# Editing a nanobody against a peptidase A2 domain-containing protein

The target was a peptidase A2 domain-containing protein, possibly a single domain of it, and the binder was a nanobody of 119 residues.

Target sequence: MGTFRYPIVVYDPEGKNKREIQALVDTGATYTWIPRPILEDLGYRPSFKQRLRLADGNIIVRDGCEAVVEIDGARRTTVVIFGDPDSEALLGAVTLEQFSLAPDPVTKRLIPVEALLMGFLNRPS

Starting nanobody: QVQLVETGGGLVQPGGSLRLSCAASGFTFSYYTMGWARQVPGKGLEWVSRITLLGRTDYQDSVKGRFTISRDNAKSTVYLQMNSLKPEDTAVYYCAKDLYPDLGSADLWGQGTQVTVSS

Modelled complex:
């Protein structure tokens, strides 16, 4: 139940190969989720297990790793959860915070947090 | 105020050791990959090492086995232990946030610390 989809790029650990995917922006998700085939094709393997609380209160355990993700030209390592093969990719709250991005519900885009502050400070009064 | 400050450089003989420190402030340190790059005289800037938010490390081939990167999230500090130093390690060493081997992703750099390896 996200608000809009946004292009992200997932790189292999060395930055040689990449996949561009559409991720559903979902600030209700703590971590970013990427379908397992995408991560495995780029050479990622699980490196830890993560306990996750679902909206219905149930706890599940999923594989996780650190993956290199690019959003709007900025590249960062972020924790990702291996999603089911047919699932949607989700762009979660921790990743958005690492990139200093917030969803803009009017334009349905990700915008820099500092750009929001700068726009506020620069408004004519 | 967002900044990175390197310390620990100096003059050392070949085969010696130095430990560099990089103190970070103004951002949530534990969220980010940190790394070291170096400006070698007569060459460009080159990536040296990185440590991820979960502590995974990578090194350029010429320093593997000699250099060790580490981090202390409680102190918001990343370290580079440099052993068995060679004259070709002479450079200005920079700490950077989000530093990957292609160098293009880093968005915050320190001022650098000089390491000179000479007999």
């Amino acid at each position: 139940m996200g608000t809009f989809r946004y292009p992200i790029v997932v790189y292999d650990p060395e930055g040689k190969n990449k996949r561009e995917i559409q991720a559903l922006v979902d600030t209700g998700a703590t971590y970013t989720w990427i379908p397992r085939p995408i991560l495995e094709d780029l050479g990622y393997r699980p490196s830890f297990k993560q306990r996750l609380r679902l909206a219905d209160g149930n706890i599940i355990v999923r594989d996780g790793c650190e993956a290199v993700v690019e959003i709007d030209g900025a590249r960062r390592t972020t924790v990702v959860i291996f999603g089911d093969p047919d699932s949607e990719a989700l762009l979660g709250a921790v990743t958005l915070e690492q990139f200093s991005l917030a969803p803009d519900p009017v334009t349905k885009r990700l915008i820099p947090v500092e750009a929001l502050l700068m726009g506020f400070l620069n408004r004519p009064s | 105020q967002v900044q990175l400050v390197e310390t620990g450089g100096g003059l050392v003989q070949p085969g010696g050791s130095l430990r560099l420190s990089c103190a970070a402030s103004g951002f949530t340190f534990s969220y980010y990959t940190m790394g070291w790059a170096r400006q070698v005289p007569g060459k460009g800037l080159e990536w040296v090492s990185r440590i991820t938010l979960l502590g995974r490390t990578d090194y350029q081939d010429s320093v593997k086995g000699r250099f060790t990167i580490s981090r202390d999230n409680a102190k918001s500090t990343v370290y580079l232990q440099m052993n068995s130093l060679k004259p070709e390690d002479t450079a200005v060493y920079y700490c950077a946030k989000d530093l990957y081997p292609d160098l293009g992703s880093a968005d915050l750099w320190g001022q650098g610390t000089q390491v000179t390896v000479s007999s």

The site on the target combined strand residues (Phe48, Glu66, Val68, Arg75, Arg76, Thr77 and Val79) with helical ones (Val94, Glu97 and Gln98). Numbering is sequential along each chain and follows no antibody scheme; CDR1, CDR2 and CDR3 are the nanobody's binding loops.

However plausible, all structures and binding effects here were computed rather than measured. Each step edited the working design, meaning the best so far. At first this was the starting nanobody, which could not be placed reliably on the target.

## Step 1: Leucine 54 to phenylalanine, tyrosine 100 to valine

Changing leucine 54 to phenylalanine in CDR2 and tyrosine 100 to valine in CDR3 reduced predicted target engagement relative to the working design. Neither nanobody had a dependable pose, so contacts could not explain the difference. Both edits were dropped.

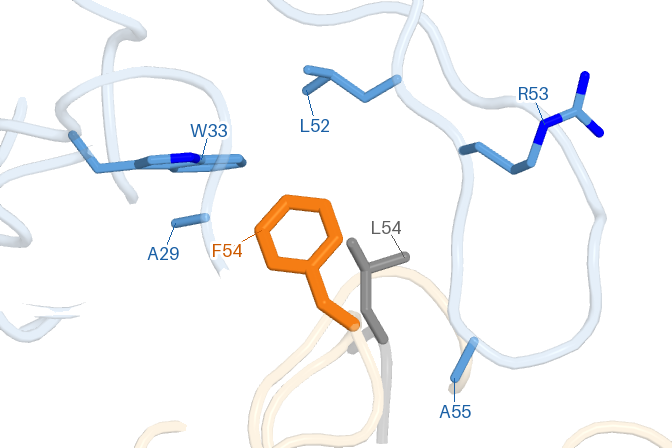
Leucine 54 to phenylalanine near target Trp33, Leu52 and Arg53, with the old binder laid onto the new pose, the old side chain gray, the new one orange and target residues blue. These views use one predicted model apiece and draw its polar contacts as dashes; the discussion ignores those that don't recur across predictions.

## Step 2: Tyrosine 100 to phenylalanine, glycine 104 to aspartate

For tyrosine 100 to phenylalanine with glycine 104 to aspartate, both in CDR3, predicted binding was up. A credible pose emerged, in which Phe100 rested against target Val68 and Arg75, and Asp104 formed a salt bridge with target Arg123.

A ring without a hydroxyl may suit a surface made of valine and the carbon stretch of an arginine, while aspartate complements a positive charge. The two contributions could not be separated, and both edits were kept.

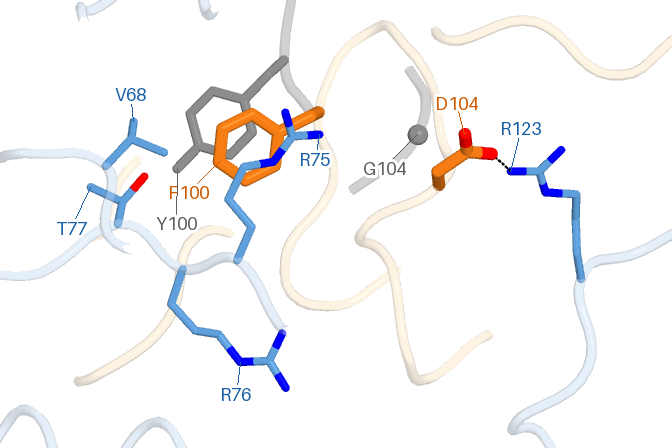
Tyrosine 100 to phenylalanine and glycine 104 to aspartate, with target Val68, Arg75 and Arg123.

## Step 3: Leucine 103 to arginine

In the modelled complex, the leucine 103 to arginine variant bound less favorably than the working design. Leu103 in CDR3 had made a backbone hydrogen bond to target Arg123, and after the edit the pose became uncertain. A new positive charge near target arginines may have been repelled. Leucine stayed.

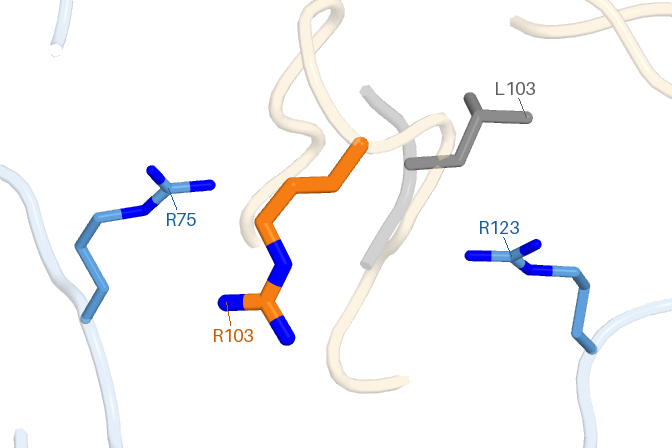
Leucine 103 to arginine, laid onto the earlier pose, beside target Arg75 and Arg123.

## Step 4: Threonine 33 to proline

After the edit of threonine 33 to proline, the binder was expected to bind far more loosely. Thr33 in CDR1 had only grazed target Thr77, so that contact hardly explained why the variant lacked a reliable pose. Proline restricts the backbone and removes its amide hydrogen, which may have distorted the base of the loop. The edit was discarded.

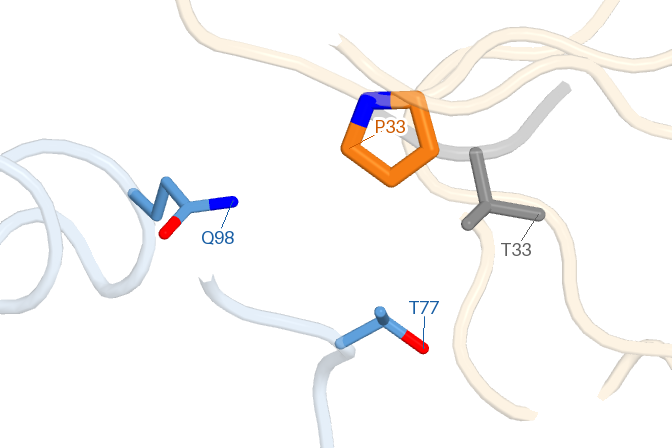
Threonine 33 to proline, with target Thr77 and Gln98.

## Step 5: Phenylalanine 100 to glycine

For phenylalanine 100 to glycine, the prediction was far worse. The ring had lain against target Val68 and Arg75, and without it no convincing placement remained. Glycine has no side chain to cover that patch and also makes a loop more flexible; either could have contributed. Phe100 was retained.

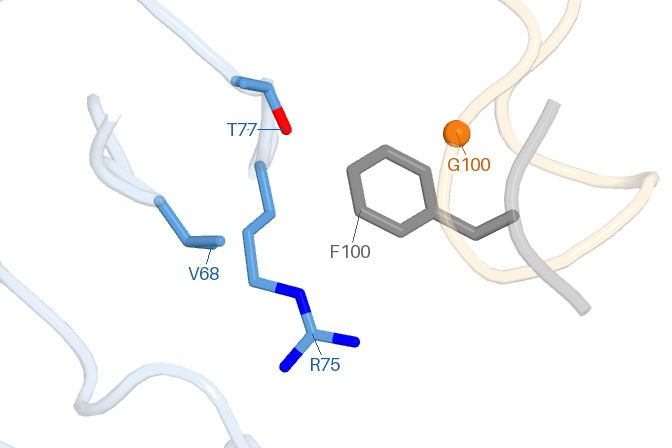
Phenylalanine 100 to glycine, with target Val68, Arg75 and Thr77.

## Step 6: Arginine 56 to histidine, aspartate 58 to serine

Changing arginine 56 to histidine and aspartate 58 to serine, both in CDR2, improved computed target engagement. Position 56 brushed target Glu66 before and after, and position 58 had no lasting target contact in either form.

Elsewhere, binder Arg50 gained a hydrogen bond to target Thr77. Removing the negative charge at 58 may have freed that arginine, although neither edit was tested alone. Both were carried forward.

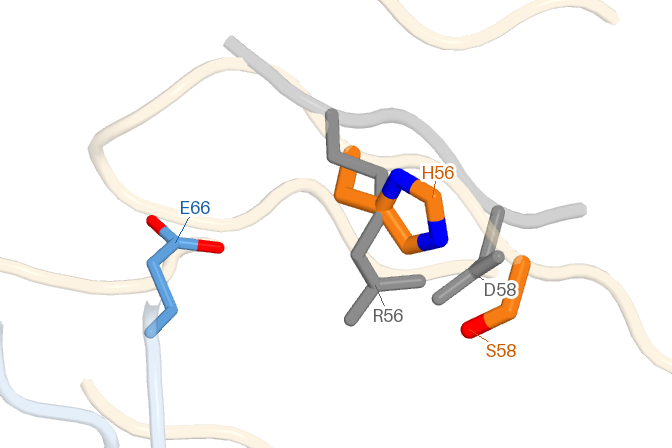
Arginine 56 to histidine and aspartate 58 to serine, with target Glu66.

## Step 7: Alanine 106 to proline

With alanine 106 changed to proline, predicted binding was sharply down. Ala106 had made no persistent contact with the target, yet the variant could not be positioned with confidence. Proline perhaps disturbed the CDR3 shape that presented neighboring residues to the site. Alanine stayed.

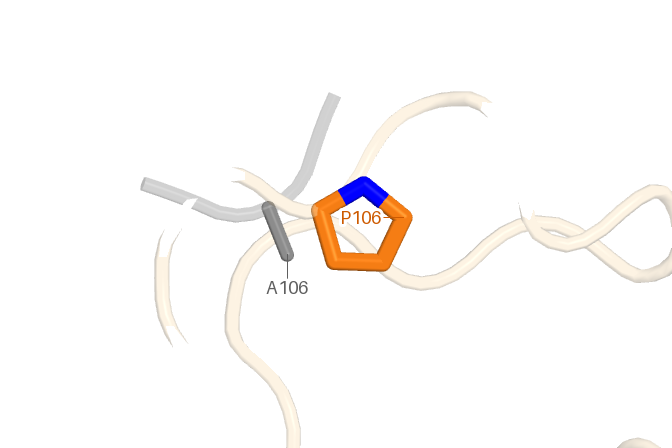
Alanine 106 to proline, with no target residue close enough to be drawn.

## Step 8: Tyrosine 32 to threonine

In the modelled complex, the tyrosine 32 to threonine variant bound more favorably than the working design. Tyr32 in CDR1 had leaned on target Gln98, whereas Thr32 had no consistent partner on the target. The contacts did not explain the gain, though a smaller residue may have let the surrounding loops settle better. Thr32 joined the working design.

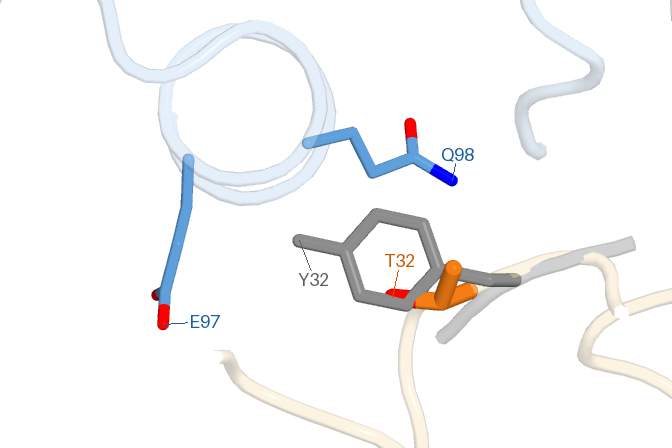
Tyrosine 32 to threonine, with target Glu97 and Gln98.

## Step 9: Leucine 53 to isoleucine

After the edit of leucine 53 to isoleucine, the binder was predicted to hold more loosely. Leu53 in CDR2 had nestled against target Glu66, Thr77 and Val79, but Ile53 reached only Val79.

The pose also shifted. Binder Gln1 met target Met118, and binder Val2 touched target Leu117 and formed a backbone-to-backbone hydrogen bond with target Leu116. Meanwhile, binder Ser105 lost its hydrogen bond to target Arg75. Isoleucine branches closer to the backbone than leucine, which may have fitted this strand surface less well. The edit was dropped.

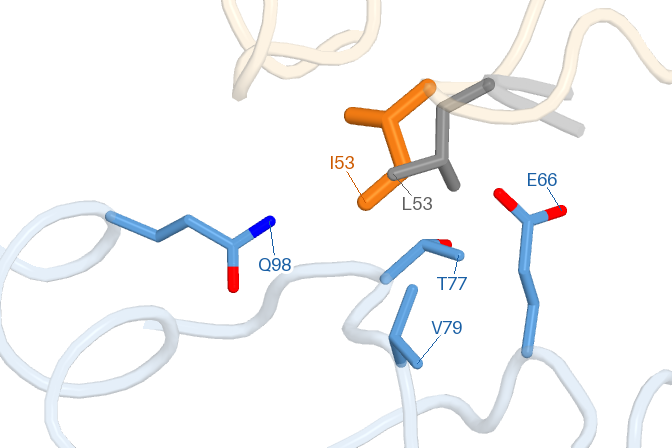
Leucine 53 to isoleucine, with target Glu66, Thr77 and Val79.

## Step 10: Phenylalanine 100 to leucine

For phenylalanine 100 to leucine, the prediction was about the same. By now Phe100 touched target Arg76 as well as Val68 and Arg75. Leu100 kept the latter pair, while the hydrogen bond from binder Ser105 to target Arg75 disappeared.

Set beside the glycine result, this suggested that hydrophobic bulk mattered more here than aromaticity. With no advantage to leucine, Phe100 stayed.

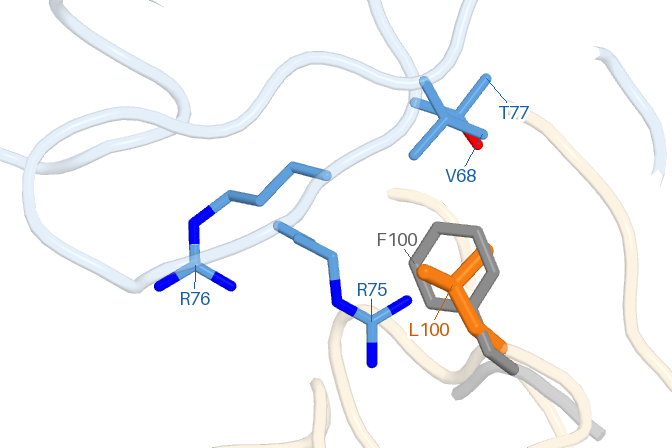
Phenylalanine 100 to leucine, with target Val68, Arg75 and Arg76.

## Step 11: Threonine 52 to tyrosine

Changing threonine 52 to tyrosine greatly reduced predicted target engagement. Thr52 in CDR2 had hydrogen-bonded to target Glu66 and fitted against both it and target Thr77. The variant had no trustworthy pose. Tyrosine also carries a hydroxyl, but at the far end of a large ring, so it probably overshot the glutamate and crowded the site. Threonine was retained.

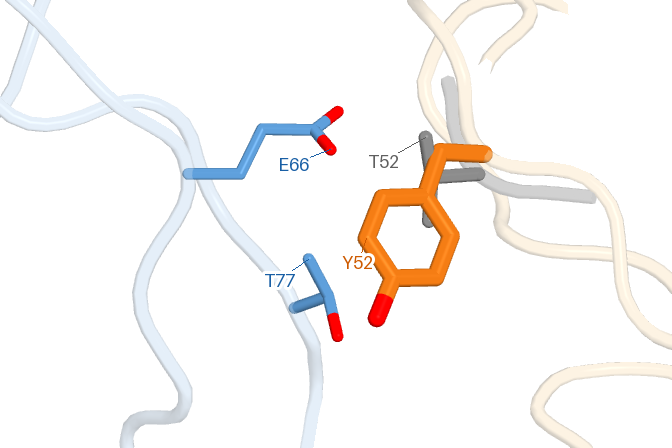
Threonine 52 to tyrosine, laid onto the earlier pose, beside target Glu66 and Thr77.

## Step 12: Phenylalanine 100 to valine, serine 105 to glutamine

For phenylalanine 100 to valine with serine 105 to glutamine, computed binding was steeply down. In CDR3, Phe100 had covered target Val68, Arg75 and Arg76, and Ser105 had hydrogen-bonded to that same Arg75. Afterwards, the binder's placement was unclear. Valine may have been too short or glutamine too long, but the paired edits could not distinguish these possibilities. Neither was kept.

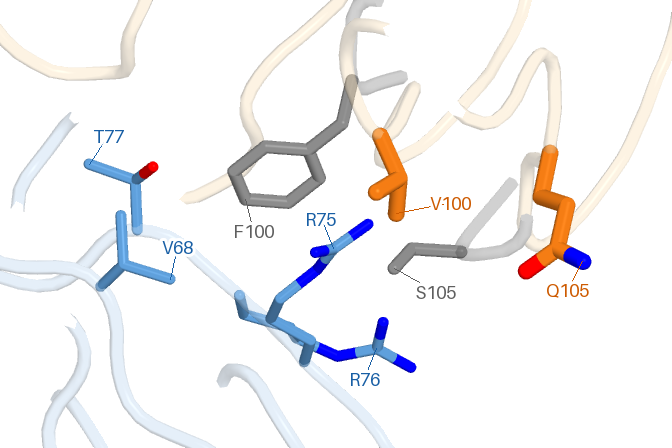
Phenylalanine 100 to valine and serine 105 to glutamine, laid onto the earlier pose, with target Val68, Arg75 and Arg76.

## Step 13: Tyrosine 31 to threonine, leucine 53 to histidine

The variant combining tyrosine 31 to threonine and leucine 53 to histidine bound far less favorably in the modelled complex. Tyr31 in CDR1 had lain against target Val94 and Glu97, with a backbone hydrogen bond to target Gln98; Thr31 kept only the Glu97 contact.

His53 traded leucine's close fit for glancing contacts with target Glu66, Val79, Val94 and Gln98, and binder Leu54 lost its backbone hydrogen bond to target Glu66. Reduced nonpolar packing in either loop could have been responsible. Both edits were discarded.

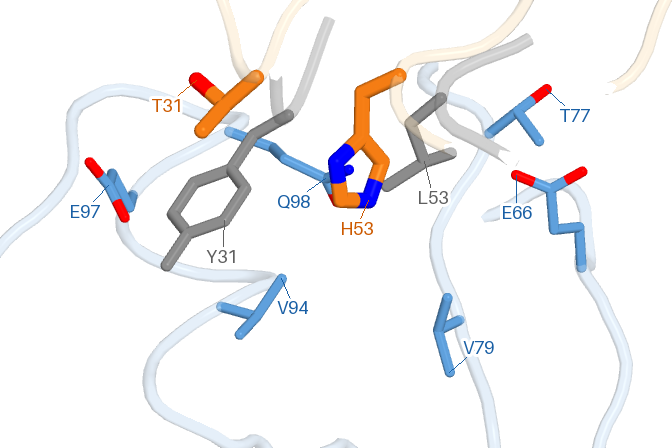
Tyrosine 31 to threonine and leucine 53 to histidine, with target Glu66, Val79, Val94, Glu97 and Gln98.

## Step 14: Leucine 54 to tyrosine

After the edit of leucine 54 to tyrosine, the binder was expected to bind much more weakly. Like Leu54, Tyr54 sat against target Phe48, Glu66 and Val79 and made a backbone hydrogen bond to Glu66. It even added a hydrogen bond to target Gln50, so the contacts left the loss unexplained. A larger, more polar ring may have been costly to accommodate on this largely hydrophobic patch. Leucine stayed.

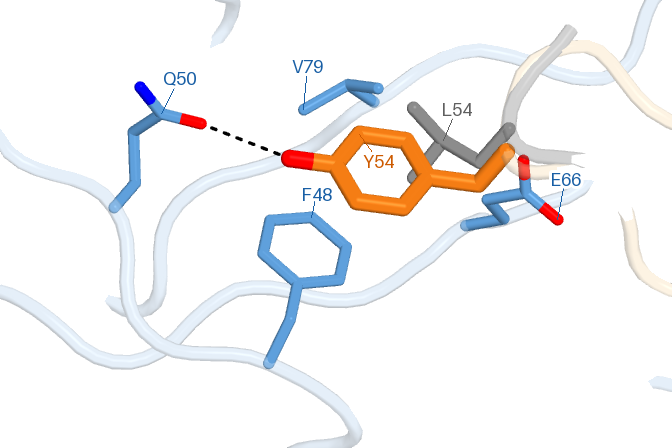
Leucine 54 to tyrosine, with target Phe48, Gln50, Glu66 and Val79.

## Step 15: Tyrosine 31 to isoleucine

For tyrosine 31 to isoleucine, the prediction was better. Ile31 preserved the packing against target Val94 and Glu97 and the backbone hydrogen bond to target Gln98, and now also pressed against Gln98. A compact hydrophobic side chain seemed to fit this helical surface more closely than the long ring had. The edit was kept.

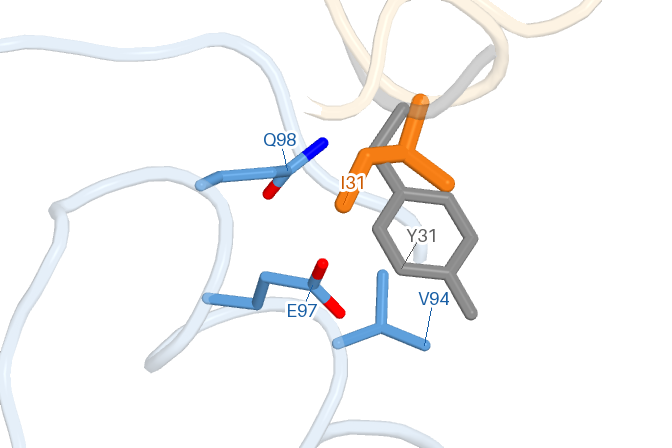
Tyrosine 31 to isoleucine, with target Val94, Glu97 and Gln98.

## The resulting design

The design from step 15 was the best overall, with a confidently modelled interface and far better predicted binding than the start. It carried tyrosine 31 to isoleucine, tyrosine 32 to threonine, arginine 56 to histidine, aspartate 58 to serine, tyrosine 100 to phenylalanine and glycine 104 to aspartate.

Final sequence: QVQLVETGGGLVQPGGSLRLSCAASGFTFSITTMGWARQVPGKGLEWVSRITLLGHTSYQDSVKGRFTISRDNAKSTVYLQMNSLKPEDTAVYYCAKDLFPDLDSADLWGQGTQVTVSS

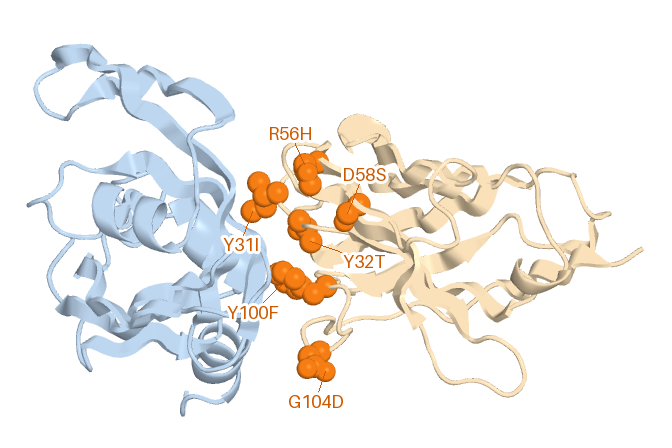
The whole final complex, with the target pale blue, the binder pale orange and side chains that differ from the start as orange spheres.

## What this target wants from a binder

In CDR1, the predictions favored compact, hydrophobic Ile31 against target Val94, Glu97 and Gln98, and threonine over tyrosine at 32. Binder Thr28 added a hydrogen bond to target Glu97.

In CDR2, they favored small, polar Thr52 bonding to target Glu66, followed by leucines at 53 and 54 covering the patch around target Val79 and Phe48. Binder Arg50 bonded to target Thr77 once His56 and Ser58 were in place.

In CDR3, they favored a sizeable hydrophobic residue at 100, either phenylalanine or leucine, against target Val68 and Arg75. Acidic residues surrounded it: binder Asp102 formed a salt bridge with target Arg75, and binder Asp98 and Asp107 did so with target Arg76, although binder Lys97 placed a like charge nearby. Those charged positions were never edited, so their importance was inferred from structure alone. The earlier bonds from binder Asp104 and Ser105 were not among the final contacts.

The predictions argued against proline at binder positions 33 and 106, glycine at 100, arginine at 103, isoleucine at 53, and tyrosine at 52 or 54. Overall, they favored side chains that fitted the local surface in size and shape, and an added contact alone did not ensure a gain.